# Shaping a minibinder interface against octanoyltransferase

The target is octanoyltransferase from Pseudomonadota.

Target sequence: MSRFDASTVTVRDLGVVDYQACLRAMQDFTIRRGPATGDELWLLQHPPVYTLGLNARQAVLANPTGIPVVKCDRGGDISYHGPGQLVAYVLIDLRRRGWGVKQLVHALEQSVLDFLGERAIEAGRRPGAPGVYVDGRKIAQLGLRIRRGASYHGLSFNIDMDLAPFRQIRPCGIEGLEVTQLAALPGGKIPLNIAADGLRTQLLRRLEYNHTTVSSPDPA

Starting minibinder: MLTIEYTNYSGQKYKIKILDLSLEKFKKLKIGEDSSVKIEVENLETGEKKIITVFMYAYEDKGKKAIIVVDMELGIEHKVYLDKDGELKVKEIN

Predicted starting complex, target first:
Amino acid sequence: MSRFDASTVTVRDLGVVDYQACLRAMQDFTIRRGPATGDELWLLQHPPVYTLGLNARQAVLANPTGIPVVKCDRGGDISYHGPGQLVAYVLIDLRRRGWGVKQLVHALEQSVLDFLGERAIEAGRRPGAPGVYVDGRKIAQLGLRIRRGASYHGLSFNIDMDLAPFRQIRPCGIEGLEVTQLAALPGGKIPLNIAADGLRTQLLRRLEYNHTTVSSPDPA
Amino acid sequence: MLTIEYTNYSGQKYKIKILDLSLEKFKKLKIGEDSSVKIEVENLETGEKKIITVFMYAYEDKGKKAIIVVDMELGIEHKVYLDKDGELKVKEIN
């Protein structure tokens, strides 16, 4: 039996996938993984969906387009996914890596910050509000679940999408969270596949994987 | 009382109280299982308090059961364990 190499990750380019099917796949992977199961990084998009995390407040006040609303098992509040948003799910055995959740959050944020920095876009963090912000507007959102010392869920990065569904979200506290996207920034209109390649590079670096195996989508 | 002071990566200071993790609940959660737990979070700089539900899971630490209470948004990863007197204690995992 080959020696396991913790510095290797499988990267899966999944295209546009149904949210509930993907959620089930992540849950199944995490339940079934053992000490020798390699880490995975899934890059994808979802059809339009509102997701309700563990601490979701009041539901969307209006949903005039009938976008599905799905309860999920990540931390956080309500969020939105749709075409043109790059999603990166991180299925990492944190205990094997010797990482805490703090390190993972920081690495995910830094990956997006580095991506934006290479394009001369100034961005930052906000204390107590994981994510990446450009001029006070959120461009990337994080949501994670840690189960048995392993992560799933991950980040979403707004590339070139319809932002209107975010405006239908009215979280408790009355504060509106403004969002932006890469395509709304100077020099930021780029193809999604270019953005995906760039983000993958930064994720591999900040998550400290030295070797990658690229795989086809699992038929499940 | 399962209370711990915590400073996040940005230097913000919190007081965390784990509210509904009794000795009975600690004993019922089997190694490899996970569940949820309510915590009170006080921002020590603003005085703001809120109660949220976060995840926890049981694991074996050097032959002894522990529970990890974890939240991504706050960046917490806290170990709950039994001391030599059979009482629940909490500490931060570094």

All structures and outcomes here are computed predictions, scored at the interface rather than measured.

## The central strand and a neighboring loop

Round 1 makes two mutations in the binder's fourth strand, F55A and Y57R. F55 rests against target L54, D73, R74 and R145, while Y57 lies on target R148 and G149. The variant ranks far worse, so the starting design remains the current lead. No reliable bound arrangement is predicted. Losing the broad aromatic surfaces probably hurts, as may placing an arginine among target arginines, but these effects cannot be separated.

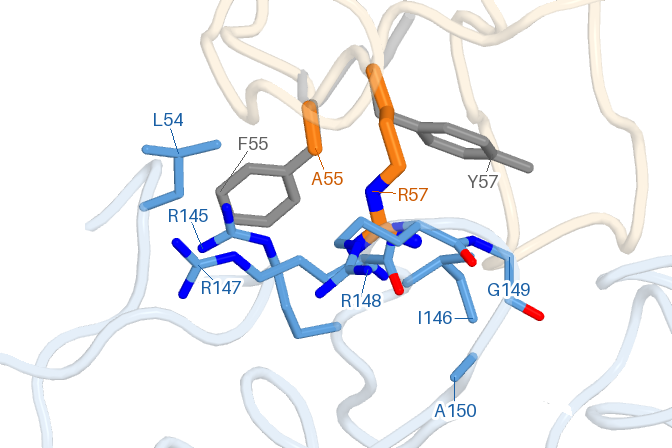
F55A and Y57R, laid onto the earlier pose near target L54, R145 and R148, with old side chains gray, new ones orange and target residues blue. In every panel, a dashed line is a polar contact in that particular model; only those that persist from model to model count as bonds in the text.

Round 2 pairs Y59L with M72A. Y59, on the fourth strand, leans on target R95, and loop residue M72 reaches a largely nonpolar target patch of V101, V105, P130, L142, G143 and L144. The pair is superior by the score and becomes the current lead. L59 only grazes R95, and A72 retains just L144. Elsewhere, binder Y9 meets target H106 and binder Y14 hydrogen-bonds to the target G128 backbone, while binder S10 and Y57 lose packing against target P127 and G149, respectively. Smaller side chains may let the binder settle better, though neither mutation can be credited alone.

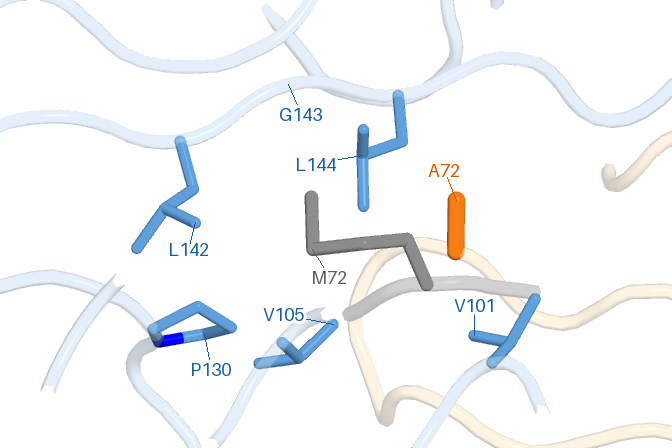
M72A beside target V101, V105, P130 and L144.

## Acidic side chains at the interface

Round 3 tests E77R in the sixth strand, where the glutamate touches target V101 and hydrogen-bonds to its backbone. The result is far inferior by the score and is dropped. Arginine still touches V101, but the hydrogen bond disappears. The likely reason is that a backbone NH needs an acceptor, which a carboxylate supplies and an arginine side chain cannot.

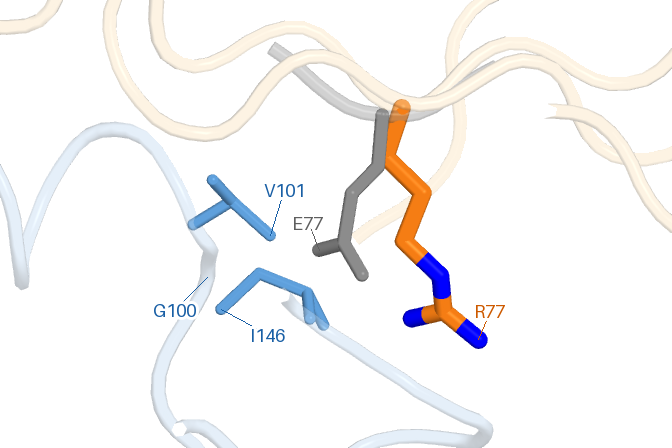
E77R with target G100, V101 and I146.

Round 4 lengthens an acidic side chain in the third strand with D34E. The aspartate forms salt bridges with target R145 and R147 and lies against the latter. This version ranks worse than the current lead, so D34 stays. Glutamate keeps those interactions, leaving no local explanation. Binder F55 does lose contact with target D73, which suggests that the extra methylene may nudge the surrounding interface.

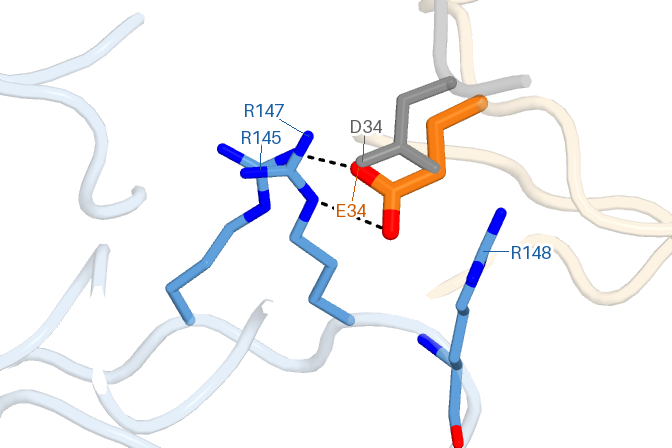
D34E among target R145, R147 and R148.

## Contacts with the target's loops and nonpolar surface

Round 5 combines Y14I in the second strand with I52T in the fourth. Y14 hydrogen-bonds to the target G128 backbone, and I52 just brushes target N55. The combination ranks far worse, and neither mutation is kept. T52 gains a hydrogen bond to N55, but I14 has no lasting contact with the target, and binder Y9 leaves target H106. The tyrosine at 14 may help support this edge of the interface, although T52 could share the blame.

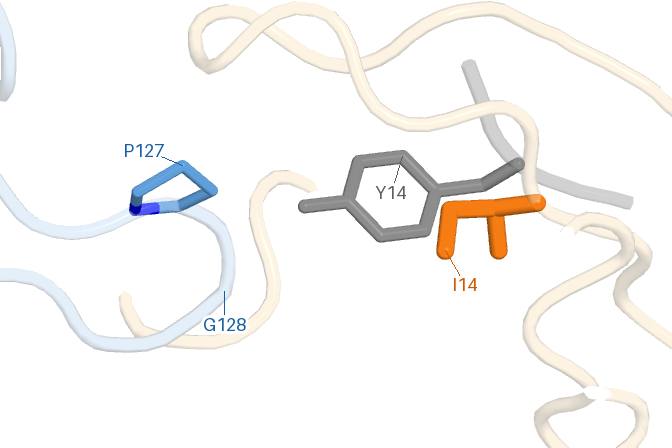
Y14I near target P127 and G128.

Round 6 introduces I52L and V70S. I52 has only its light contact with target N55, whereas V70, in the fifth strand, sits against target V101 and I146. By the score, the variant is inferior to the current lead and is set aside. L52 meets N55 more fully, but S70 loses I146 and scarcely reaches V101. The binder shifts, gaining contact with target G100 while giving up interactions at target H106, P127 and G128. A small polar serine plausibly fits this nonpolar spot poorly, but its effect is not isolated.

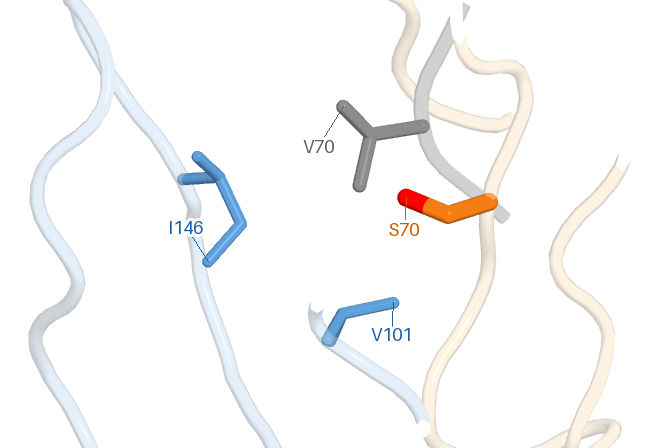
V70S opposite target V101 and I146.

## Aromatic rings and the target's arginines

Round 7 removes a hydroxyl with Y57F. In the current lead, Y57 lies against target R148 and hydrogen-bonds to the target G149 backbone. The mutation ranks worse and is not retained. F57 touches both residues without the hydrogen bond. Binder S10 replaces Q12 against target P127, and binder Y14 and F55 lose their links to target G128 and D73, respectively. The hydroxyl may therefore help position the binder as a whole.

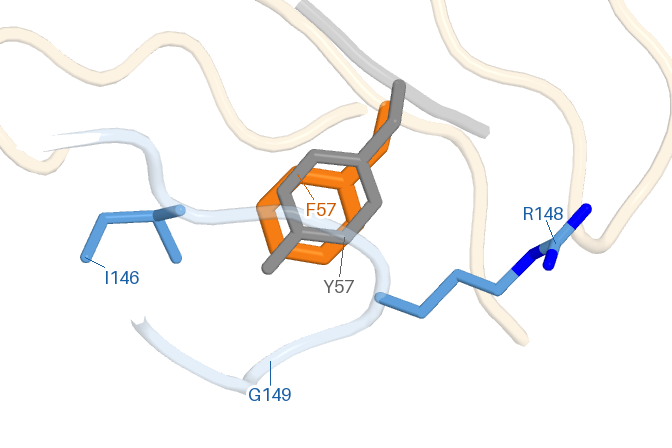
Y57F alongside target I146, R148 and G149.

Round 8 brings together Y9F and D34S. Loop residue Y9 touches target H106, and D34 pairs with target R145 and R147. The design is far inferior by the score, leaving the current lead in place. Its predicted placement is too uncertain for contacts to be read. Removing a negative charge beside the arginines is a plausible cause, but the missing Y9 hydroxyl may also matter.

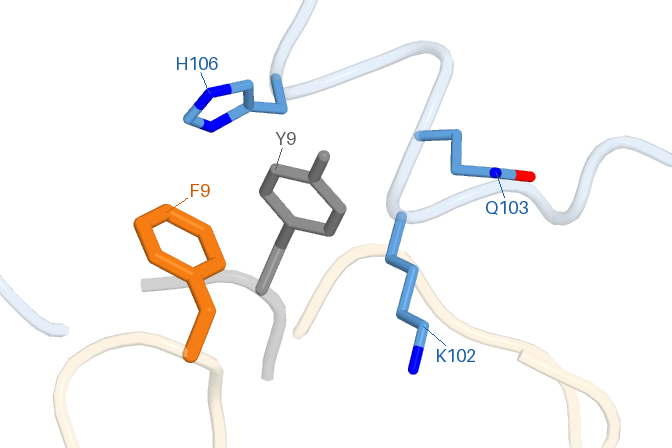
Y9F, laid onto the earlier pose, with target K102, Q103 and H106.

Round 9 applies D34E together with F55Y. D34 bridges to target R145 and R147, while F55 nestles among target L54, D73, R74 and R145. This pair ranks far worse and is discarded. E34 preserves the salt bridges, and Y55 adds hydrogen bonds to R145 and the D73 backbone while losing R74. Since D34E alone costs less, the tyrosine probably adds to the penalty, perhaps because accommodating its hydroxyl displaces the ring. Extra hydrogen bonds do not guarantee a better interface.

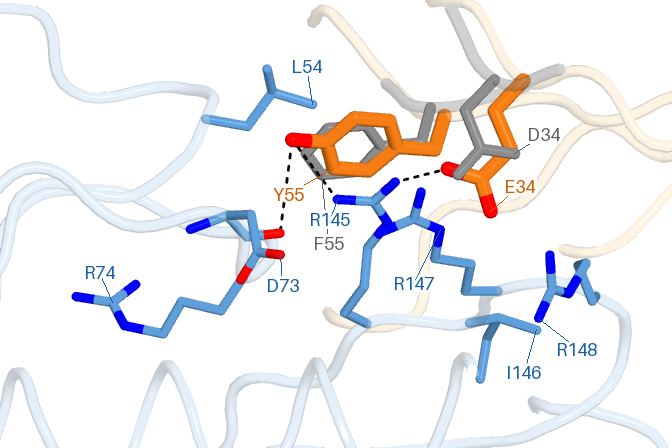
F55Y and D34E with target L54, D73, R74, R145 and R147.

Round 10 places a charge on the fourth strand with L59E, where the leucine makes only glancing contact with target R95. The variant ranks about level with the current lead, which keeps L59. Glutamate does form a salt bridge with R95. Its benefit may be offset by the cost of taking water away from both charged groups.

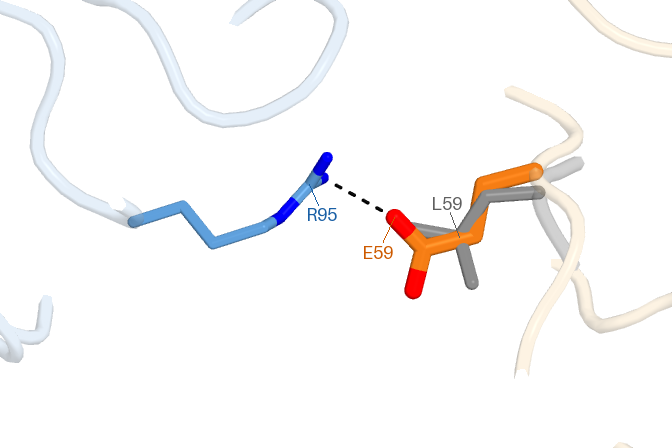
L59E next to target R95.

Round 11 tries Y57L, replacing the ring that contacts target R148 and hydrogen-bonds to the target G149 backbone. By the score it is far inferior, and tyrosine stays. L57 touches target I146 instead, and the binder moves. New contacts form with target P127, N55 and G100, but binder Y6, Y9 and Y14 lose target K102, H106 and G128, respectively. Because phenylalanine costs less, the flat ring itself probably helps hold the binder in position.

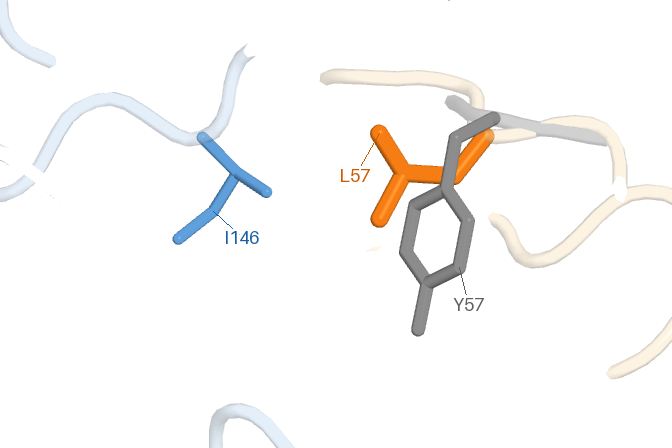
Y57L near target I146, with the old binder laid onto the new pose.

## An outlying loop and the surface around target V101

Round 12 makes the mutation L29F in a binder loop, where leucine has no consistent contact with the target. The variant ranks better and becomes the current lead. F29 makes no regular target contact either, while binder Y14 loses its hydrogen bond to target G128 and binder D34 its salt bridge to target R145. The contacts do not explain the gain, though they show that neither lost interaction is indispensable.

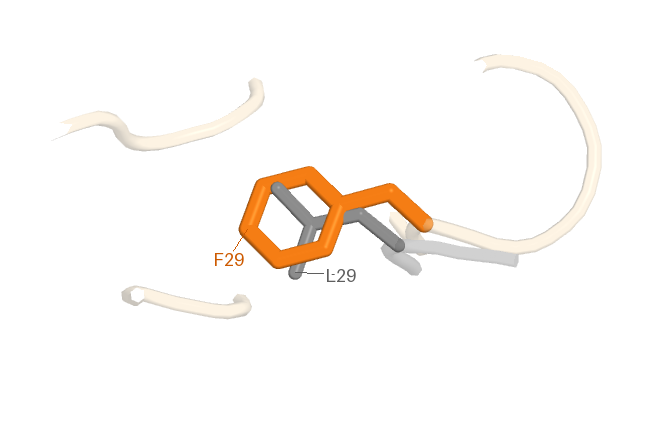
L29F, with no target residue close enough to be drawn.

Round 13 adds a side chain to the sixth strand with G75T. The glycine only skims target V101 and K102. Threonine proves superior by the score and joins the current lead. It fits against K102 and V105 on the target helix, and binder Y9 gains a hydrogen bond to target E109. Threonine likely fills space that glycine leaves empty, and its beta-branched shape generally suits a strand.

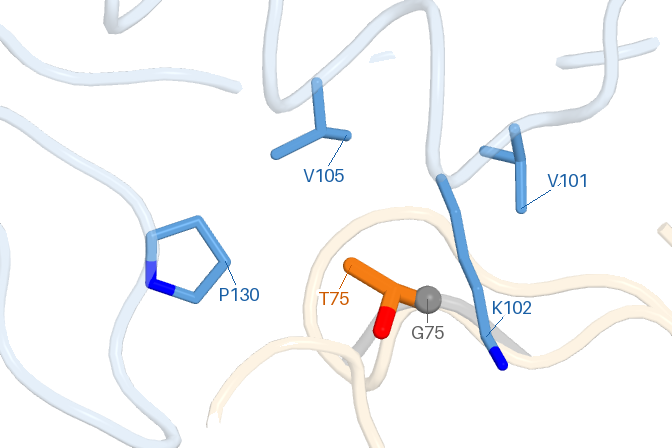
G75T with target V101, K102, V105 and P130.

Round 14 enlarges two side chains through Y57W and A72L. Y57 now rests on target R148 and G149, and A72 on target L144. The design ranks far worse, so both mutations are dropped. W57 keeps G149 but trades R148 for target R95 and I146, while L72 adds target V105. Meanwhile, binder Q12 loses target P127 and G128, and binder T53 loses target L54. Added bulk may lever other parts of the interface apart, though either mutation could be responsible.

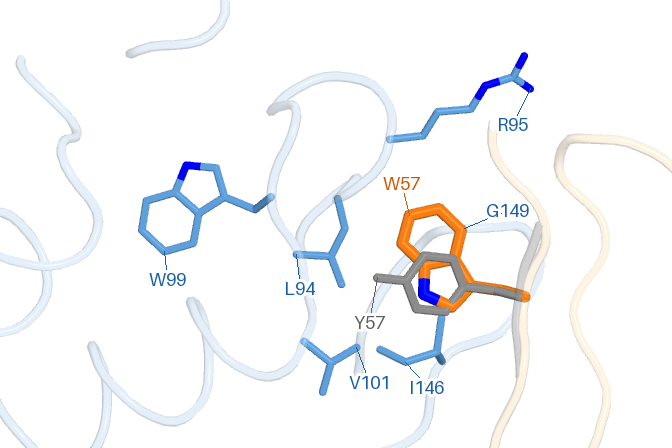
Y57W near target R95, I146 and G149, with the old binder laid onto the new pose.

Round 15 swaps a methyl for a hydroxyl with V70T, at the valine that contacts target V101 and I146. The score is essentially unchanged, and the current lead keeps valine. T70 holds on to I146 but not V101. Set beside the serine variant, this suggests that a branched shape reaching I146 matters more than being wholly nonpolar.

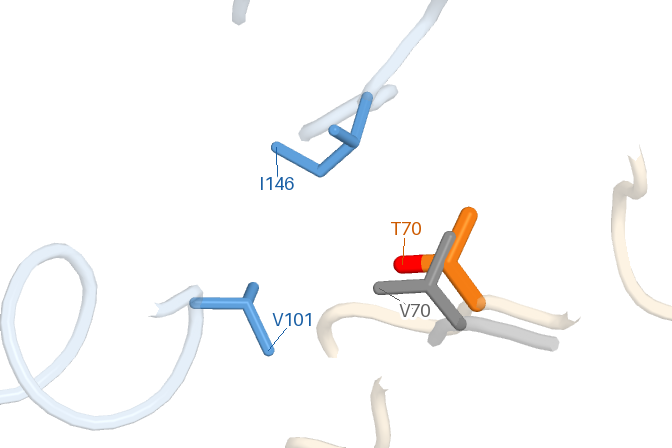
V70T beside target V101 and I146.

## The whole interface

The best design carries L29F, Y59L, M72A and G75T. It ranks far better than the start, and its interface is predicted with confidence.

Final minibinder: MLTIEYTNYSGQKYKIKILDLSLEKFKKFKIGEDSSVKIEVENLETGEKKIITVFMYALEDKGKKAIIVVDAELTIEHKVYLDKDGELKVKEIN

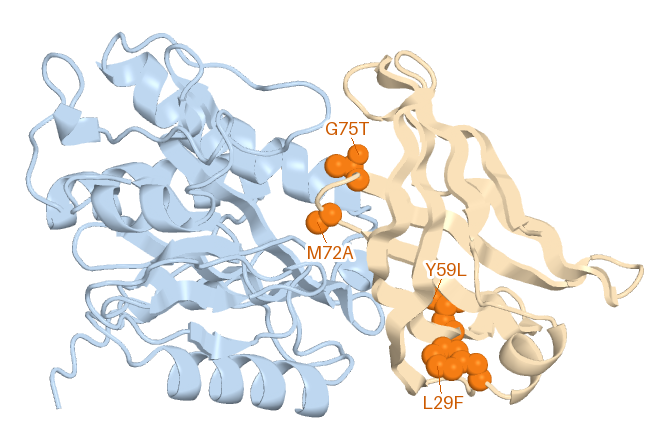
The final complex, with the target pale blue, the binder pale orange and side chains that differ from the start as orange spheres.

The predictions favor aromatic rings against this target's arginine-rich surface: phenylalanine at binder position 55, against target L54, R74, G75 and R145, and tyrosine at 57, against target R148 and G149. They also favor a short acid at 34, paired with target R147 and R148, and a hydrogen-bond acceptor such as glutamate at 77 for the target V101 backbone.

Around the nonpolar patch, modest side chains fare best: valine or threonine at binder position 70 against target I146, alanine at 72 against target L144, and threonine at 75 against target K102 and V105. Position 59 accepts leucine or glutamate, and phenylalanine is preferred at 29 for unclear reasons. The modelled interface also includes polar links from binder Y9, Q12, T53 and E92 to target E109, G128, N55 and K102, respectively, none tested in isolation.

The predictions argue against replacing Y57, lengthening D34 or reversing the charge at 77. Paired mutations add less certain warnings against changing F55 or Y14, neutralizing D34, shrinking V70 or enlarging A72. Throughout, a new local contact has to be weighed against what it displaces elsewhere.